# Side chain by side chain: a minibinder for a STAS domain

The target is a STAS domain-containing protein from an Acidobacteriota bacterium.

Target sequence: MGKSRRIMQKVRTPVLIQRLPARFNAGQVRAIMQELQPFLKADRPRVVFDLSQVEEMDAASVDMLLQCMSDASKRDGDVKLVSPSVRAMVILELTQLDRLFEIFESPEEASASFGGPFTASQTEDLLLGLPSASLGHLEAEQA

Starting minibinder sequence: MLEELKRKLKEPLKELKEQYEEVEELTEDEEVEEEMEELIELYKESSAAVLRWFRRQGGALLRRFFRRRGRRRRRSYLSRFFERRRRRRQ

A model of the two together, with the target as the first chain:
């Protein structure tokens, strides 16, 4: 009885982590956007682009990132970036997209920055009755 | 607000040109010149795309852009990019 009645099921869209290709340019943008469509049309989309493999970017790739931000923002979602290479980061600084997108060093940091599932999960973890909160140091009990 | 945006988008170009002039004085490497020309062209095309995009957006994303001061997690990547060029000369 402590939980909400409408609870849990798809309360929040999961974080999508999408790794972008080494040649992130006009030749790849259409295919990537097609794959992203169902996620960007969800309620409060939560998208992370992994730039760790990106070696090439052009104006079409910049435009794709902007379009994704528009699509996500219309539904109260967000788009975050992780692990840009040195060249990718130069381009982000030149275009000042680093003022628009939050950029993280790891997918874990980016996912945590969305905040919602962890905050809600923290409460729900207590309701699950898992000794998860006690697992850290109390798991030595089982060993 | 759009005029302020135009001024902000020009700041990185000025920094890029200043960094390039410093490297050019130390070396006359044609690869550095070509790389700089590519970056300037990419900047011009991308800046136009950014301006067109902001004209279509509501104020929330524009306010987010101005509220953020840019990345401070690490040194400017432009500076690091050119530092590598300078070390290669030694």
């Amino acid at each position: 009885m402590g939980k909400s009645r409408r609870i849990m099921q798809k309360v929040r869209t999961p974080v999508l982590i999408q790794r972008l290709p080494a040649r992130f340019n006009a030749g790849q943008v259409r295919a990537i956007m097609q794959e992203l469509q169902p996620f960007l049309k969800a309620d409060r989309p939560r998208v992370v682009f992994d730039l760790s493999q990106v070696e090439e970017m052009d104006a079409a790739s910049v435009d794709m990132l902007l379009q994704c931000m528009s699509d996500a923002s219309k539904r109260d979602g967000d788009v975050k970036l992780v692990s840009p290479s040195v060249r990718a980061m130069v381009i982000l600084e030149l275009t000042q997209l680093d003022r628009l997108f939050e950029i993280f060093e790891s997918p874990e940091e980016a996912s945590a920055s969305f905040g919602g599932p962890f905050t809600a999960s923290q409460t729900e973890d207590l309701l699950l009755g898992l000794p998860s909160a006690s697992l850290g140091h109390l798991e030595a009990e089982q060993a | 607000m759009l005029e302020e945006l135009k001024r902000k988008l020009k700041e990185p170009l000025k920094e890029l040109k200043e960094q390039y002039e410093e490297v050019e004085e130390l070396t006359e490497d044609e690869e550095v010149e070509e790389e700089m020309e590519e970056l300037i062209e990419l900047y011009k095309e991308s800046s136009a795309a950014v301006l067109r995009w902001f004209r279509r957006q509501g104020g929330a994303l524009l306010r987010r852009f101005f509220r953020r001061r840019g990345r401070r997690r690490r040194r400017s990547y432009l500076s690091r990019f050119f530092e590598r060029r300078r070390r290669r000369r030694q």

Every structure here is computed, and every binding outcome is inferred from those models rather than measured.

## Step 1: L61S + S76R + L78H

What happens when binder helices 3 and 4 each trade a leucine for a polar residue, and loop position 76 becomes arginine?

Prediction: The variant binds more weakly than the template, meaning the best design so far, which for now is the starting sequence. L61 rests against target M69 and S73, while L78 covers target L94 and makes a backbone hydrogen bond with E93. Neither replacement keeps a lasting contact, and position 76 only grazes target E93 either way. Lost nonpolar packing is the likely cost, though neither leucine is tested alone here.

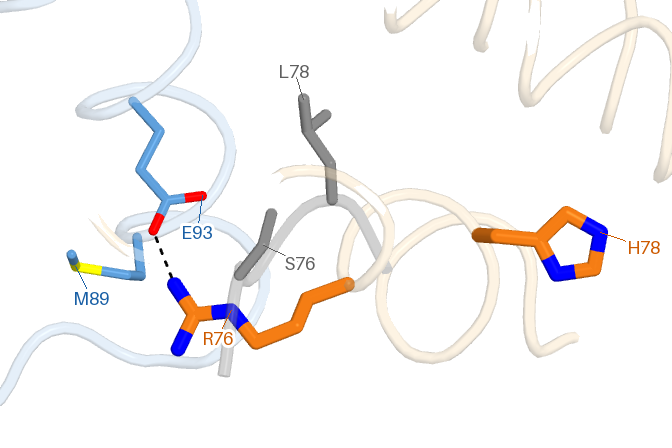
L78H and S76R near target M89 and E93, with the old binder laid onto the new pose; old side chains are gray, new ones orange and target residues blue. These views use one predicted model apiece and draw its polar contacts as dashes; the text counts only contacts that most of the models share.

## Step 2: K8R + S46D + R73L

How does the binder respond to arginine in helix 1, aspartate in helix 2 and leucine in a loop?

Prediction: A large loss, and the model cannot place the variant reliably. In the template, S46 sits against target V62 and T95, so aspartate would push a charge into a largely nonpolar spot. That makes S46D a plausible cause. However, K8R also alters a residue whose backbone bonds to target Q96, and the effects cannot be separated.

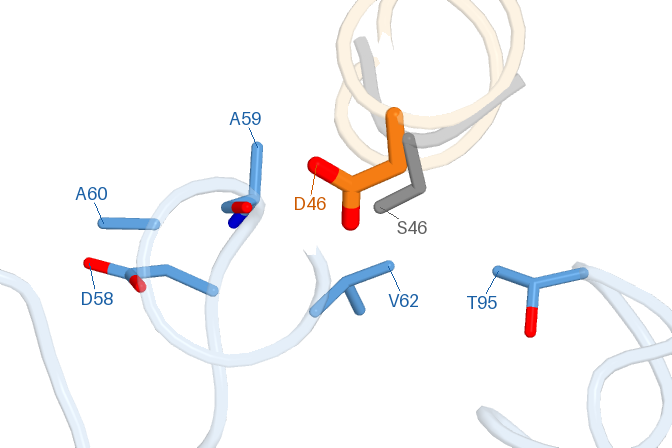
S46D beside target D58, A59, V62 and T95, with the variant laid onto the earlier design's pose.

## Step 3: R56H + R71Q + R73K

What comes of replacing three binder arginines, one in helix 2 and two in a loop?

Prediction: No real change, so the template stays. R56 only brushes target Q67, and histidine loses that touch. Q71 skims target D98, F101 and I103, while position 73 stays free of the target. These arginines seem to contribute little.

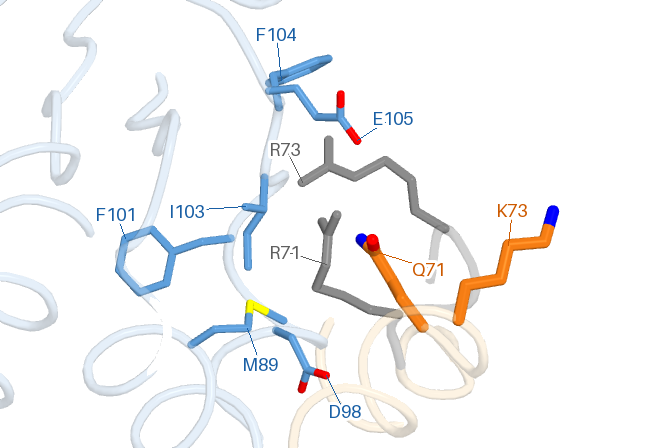
R71Q and R73K with target M89, D98, F101 and I103.

## Step 4: R71W

Does a bulky aromatic ring at loop position 71 make a difference?

Prediction: The variant performs like the template in silico. R71 has only a glancing contact with target I103, and tryptophan finds no stable partner. A large hydrophobic side chain presumably needs a surface to settle against before it can help.

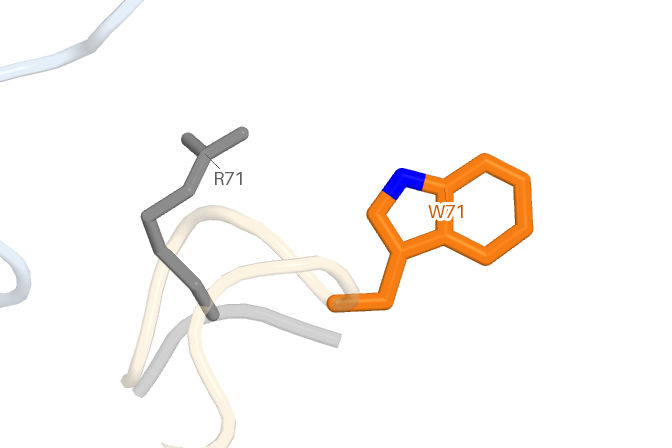
R71W, with the old binder laid onto the new pose and no target residue near enough to draw.

## Step 5: L39Y + R69K + R74E

How does the design fare with tyrosine in helix 2 and two loop substitutions?

Prediction: Binding is about the same. Binder L39 touches target L94, and the larger tyrosine also reaches V90 and I91. Neither new loop residue engages the target. This hydrophobic patch apparently has room for a ring, but the wider contact brings no net benefit in this combination.

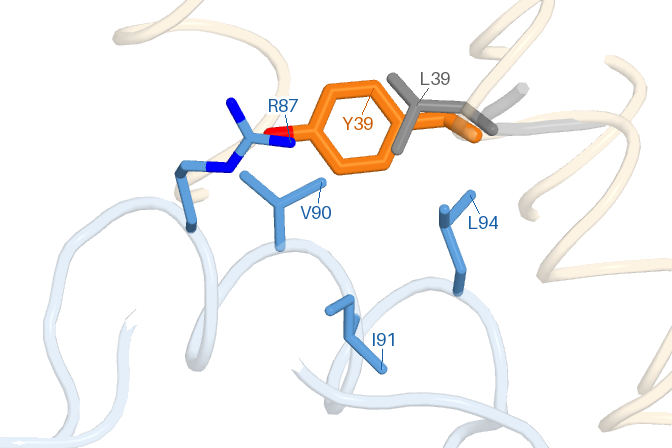
L39Y beside target R87, V90, I91 and L94.

## Step 6: F65M

What if a flexible methionine replaces the phenylalanine in binder helix 3?

Prediction: Neither a gain nor a loss. F65 lies against target Q96 and R99, with a backbone hydrogen bond to R99. Methionine keeps Q96 but trades R99 for L100, and the pose shifts. Binder L9 meets target T95 while L39 leaves L94, so new contacts may offset the lost ones.

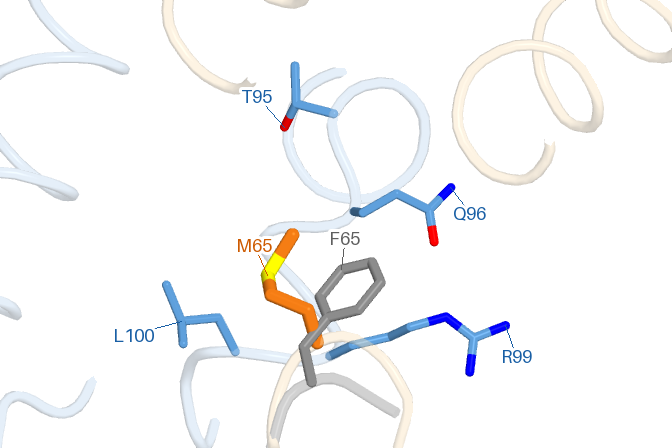
F65M among target T95, Q96, R99 and L100.

## Step 7: W53V + R73N + F81I

What follows when aromatics in helices 2 and 4 shrink and loop position 73 becomes asparagine?

Prediction: The variant is level with the template. Binder W53 spreads across target L66, M69, S70 and L100 and hydrogen bonds to S70 and the L66 backbone, whereas valine hardly reaches the surface. Helix 2 may compensate, as its E45, A49 and V50 now meet target A59, D63 and L66, respectively. I81 keeps the phenylalanine's contact with target V90 and adds R87.

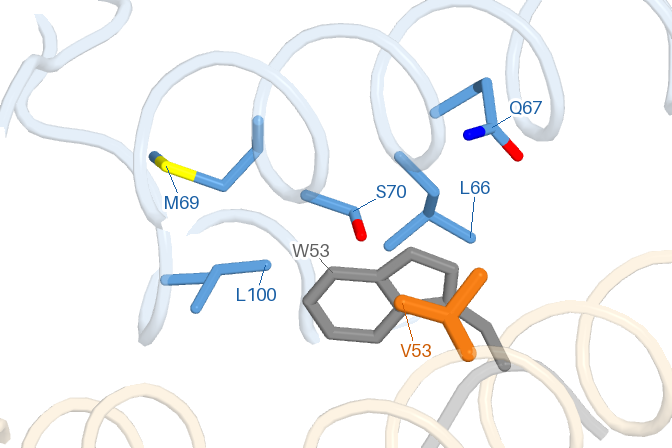
W53V opposite target L66, M69, S70 and L100.

## Step 8: R71M

How does methionine do at binder loop position 71?

Prediction: Binding is essentially unchanged. The faint contact with target I103 disappears and nothing replaces it. With glutamine and tryptophan also tolerated, this position looks peripheral.

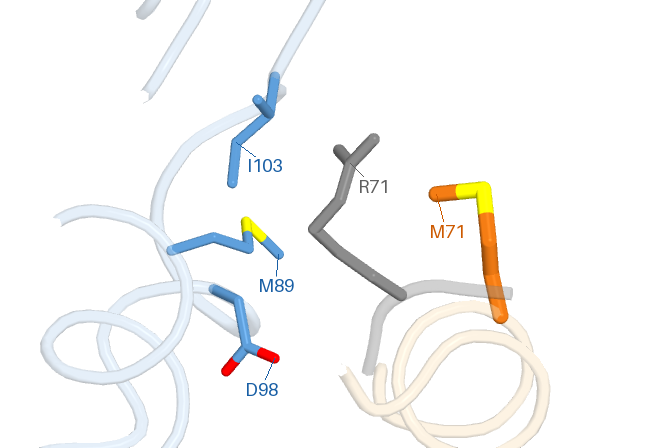
R71M with target M89, D98 and I103.

## Step 9: E28G

Does glycine in the loop between binder helices 1 and 2 matter?

Prediction: No appreciable difference. Neither glutamate nor glycine engages the target. Farther away, binder F81 picks up target V86, but the template is retained.

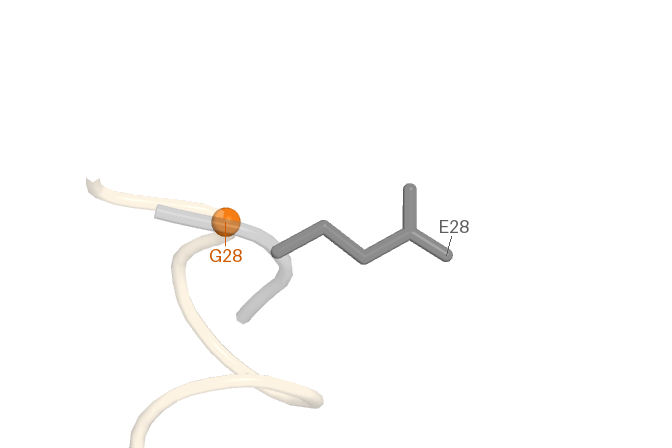
E28G, with no target residue close enough to show.

## Step 10: L78I

What does swapping leucine for its isomer do in binder helix 4?

Prediction: The variant binds more tightly and becomes the template. Isoleucine preserves the backbone hydrogen bond with target E93 and the contact with L94, and also reaches V90. Branching closer to the backbone may suit this hydrophobic ridge. Elsewhere, binder L9 gains target T95 and F81 gains V86, while W53 loses packing against M69 and S70, so the benefit may not be purely local.

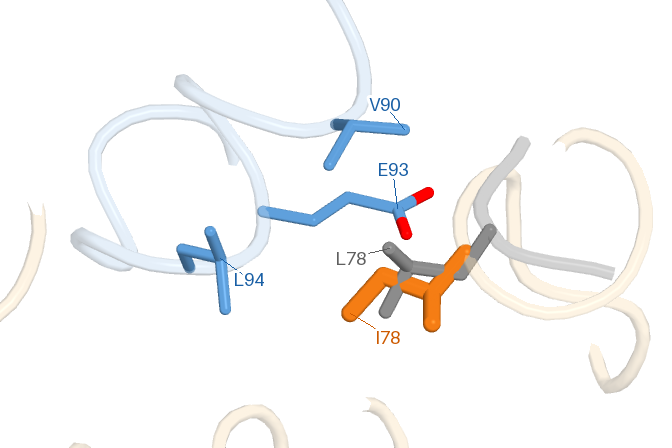
L78I against target V90, E93 and L94, with the old binder laid onto the new pose.

## Step 11: L42I + S46A + L61M

What is the effect of two conservative substitutions in helix 2 and another in helix 3?

Prediction: The variant outperforms the template in silico, and all three substitutions carry forward. I42 keeps the leucine's partners, target D58 and I91. A46 touches target A59 as well as V62, and its methyl group plausibly suits them better than a hydroxyl. M61 holds target M69 but releases S73. Binder W53 recovers its packing and F54 meets target L100, though I78 loses V90. No single substitution can be credited.

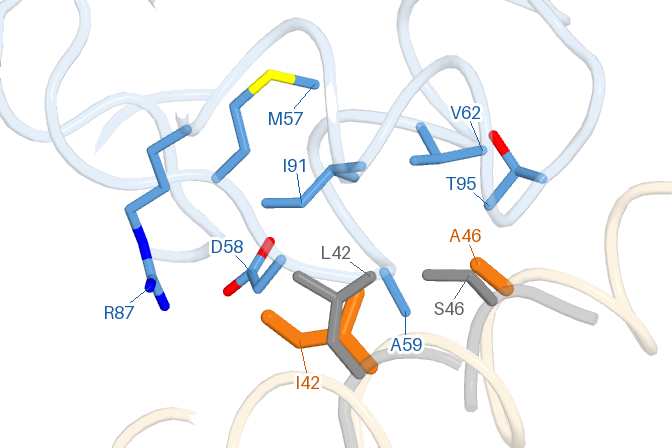
L42I and S46A near target D58, A59, V62 and I91.

## Step 12: L16I + R64T + R68Y

What happens when helix 1 takes an isoleucine and two helix 3 arginines become uncharged?

Prediction: The design binds more weakly and is set aside. Binder R64 forms a salt bridge with target D78, hydrogen bonds to the L100 backbone and leans on M69 and L100. Threonine is too short and lacks the charge to do the same. Y68 gives up the arginine's contact with target R99, while I16 still touches L94. The helix 3 substitutions therefore look the likelier cause.

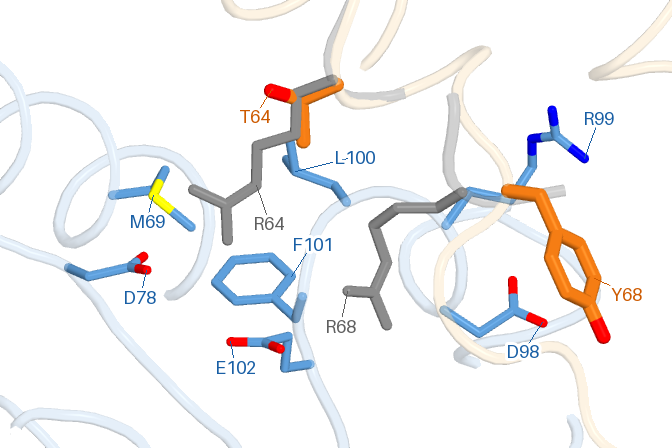
R64T and R68Y with target M69, D78, R99, L100 and E102.

## Step 13: F65Y + G70P + S76T

How does the binder take a hydroxyl on ring 65, along with proline and threonine in the following loop?

Prediction: It matches the template, which stays. Y65 retains the contacts with target Q96 and R99 and adds a hydrogen bond to Q96. P70 also meets R99, and T76 still only skims E93. Binder P12, M61 and R68 lose packing, however, perhaps cancelling any benefit.

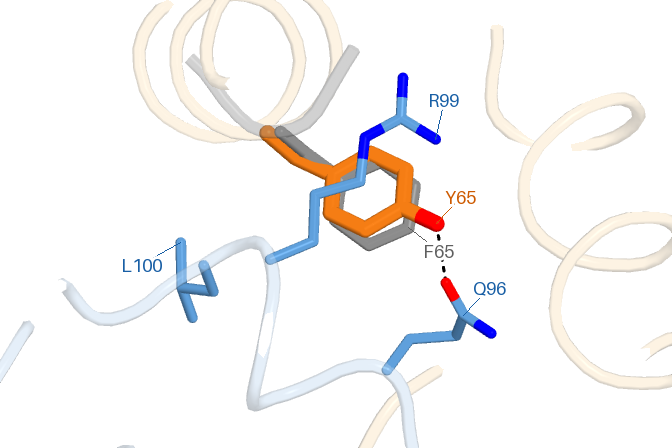
F65Y beside target Q96, R99 and L100.

## Step 14: F54Y

What does the same added hydroxyl do in binder helix 2?

Prediction: Binding holds roughly steady. Tyrosine loses the phenylalanine's contact with target L100, but binder F65 now touches that leucine. Binder L5 and K8 settle against target Q96 as P12 leaves it. The interface appears to absorb the change by redistributing contacts.

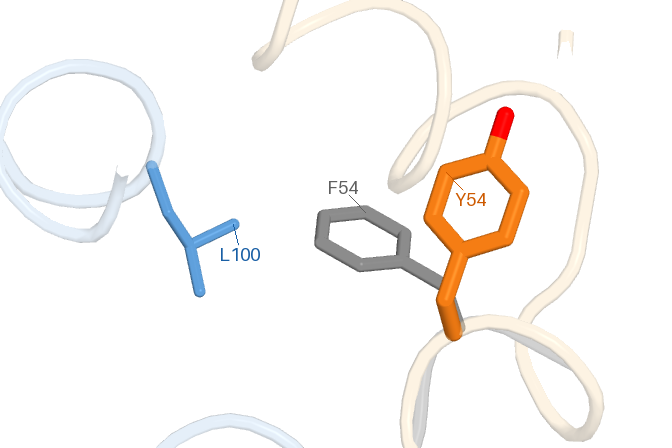
F54Y near target L100.

## Step 15: F54Y + R74I + Y77G

What if F54Y is joined by a loop isoleucine and a glycine in helix 4?

Prediction: The result is comparable to the template. Y54 again sits clear of the target. Glycine removes Y77's packing against target V86, M89 and E93, keeping only the backbone hydrogen bond with E93. Meanwhile binder I74 finds a new patch at target P84, I103, F104 and E105, which may make up for the missing ring.

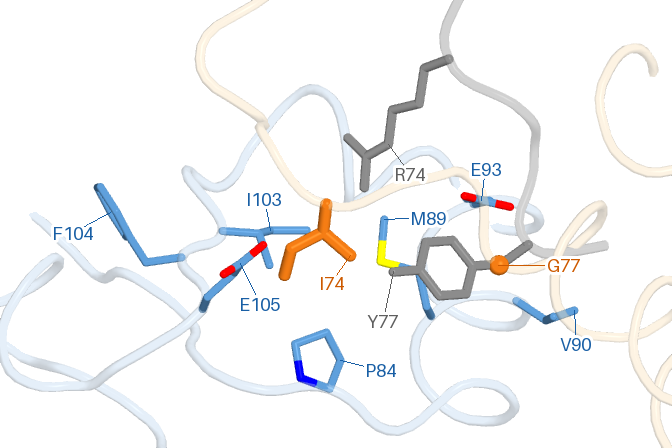
Y77G and R74I with target P84, M89, E93, I103 and F104.

## Step 16: E38A + L39A + F65Y

How do two neighboring alanines in helix 2 combine with tyrosine at 65?

Prediction: The variant underperforms by a wide margin in silico. Binder E38 loses its salt bridge with target R87, and L39 its hydrophobic contact with V90 and L94. Neither alanine reaches the target. Y65 still bonds to target Q96 and was tolerated in step 13, which points toward the alanine pair without distinguishing between them.

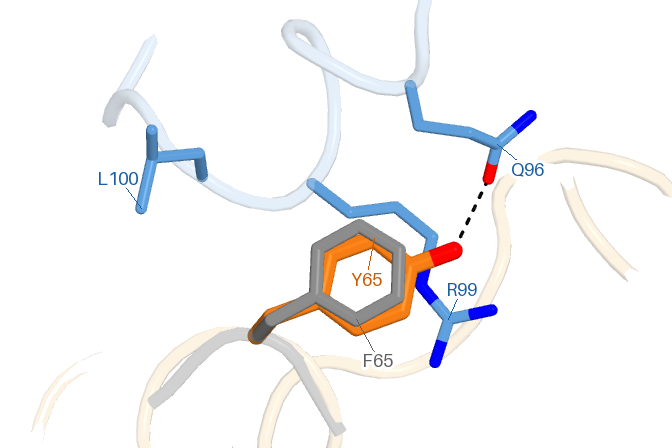
F65Y with target Q96, R99 and L100.

## Step 17: L9E + F65L + R69Y

What results from glutamate in helix 1, leucine in helix 3 and tyrosine in the adjoining loop?

Prediction: Binding is much weaker. Binder L9 nestles against target T95 and Q96, but glutamate only brushes Q96. L65 trades target Q96 for L100 and loses the backbone bond to R99, although Y69 now hydrogen bonds to Q96. Since methionine was tolerated at 65, the new charge at 9 is a reasonable but unproven suspect.

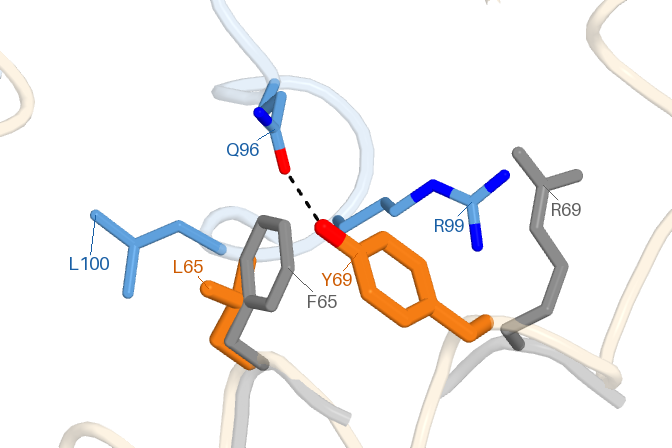
F65L and R69Y around target Q96, R99 and L100.

## Step 18: I42K + W53R + F65Y

What happens when two positive charges enter helix 2 alongside F65Y?

Prediction: A large loss relative to the template. K42 abandons target D58 and I91 and sits near R87, a like charge. R53 forms a salt bridge with target D63 and a hydrogen bond with Q67, but gives up M69, S70 and L100. Y65 retains only its packing against target R99. Earlier variants tolerated W53V and F65Y, so I42K is a leading suspect, though arginine at 53 may also hurt.

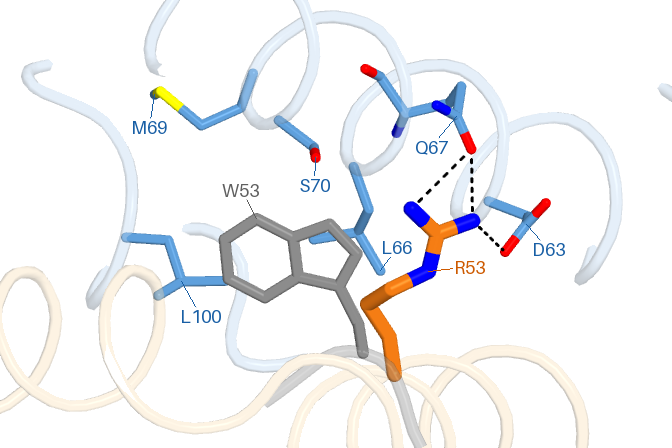
W53R among target D63, L66, Q67, M69, S70 and L100.

## The final design: L42I + S46A + L61M + L78I

The best design is the template from step 11. It has a confidently modelled interface and is predicted to bind more tightly than the starting minibinder.

Final sequence: MLEELKRKLKEPLKELKEQYEEVEELTEDEEVEEEMEELIEIYKEASAAVLRWFRRQGGAMLRRFFRRRGRRRRRSYISRFFERRRRRRQ

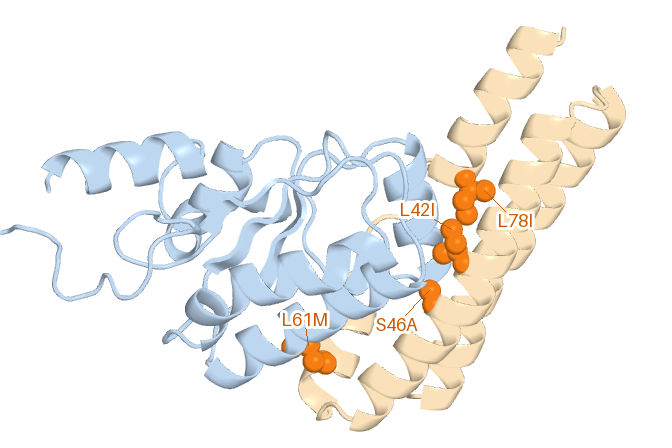
The whole final complex, with the target pale blue, the binder pale orange and side chains that differ from the start as orange spheres.

## What this target wants from a binder

The predictions favor hydrophobic coverage of target V90, I91 and L94, supplied by binder L16, L39, I42, Y43, I78 and F81. Isoleucine at 78 is the only substitution to give a predicted gain on its own. The models also favor, as a set, isoleucine at 42, a small alanine at 46 facing target A59 and V62, and methionine at 61 against target M69.

Around target T95, Q96 and R99, the preferred binder has nonpolar L9 and P12 and a sizeable side chain at 65, where phenylalanine, tyrosine and methionine all appear workable. Charge looks useful where it has a partner: binder R64 with target D78, and binder E38 with target R87. Binder W53 and Y77 make broad contacts but seem replaceable when others form, and positions 28 and 71 show little preference.

The predictions argue against charges at binder positions 9, 42 and 46, polar residues at 61 and 78, and shortening 38, 39 or 64. Each of these warnings comes from substitutions made in combination, so the individual blame remains an inference.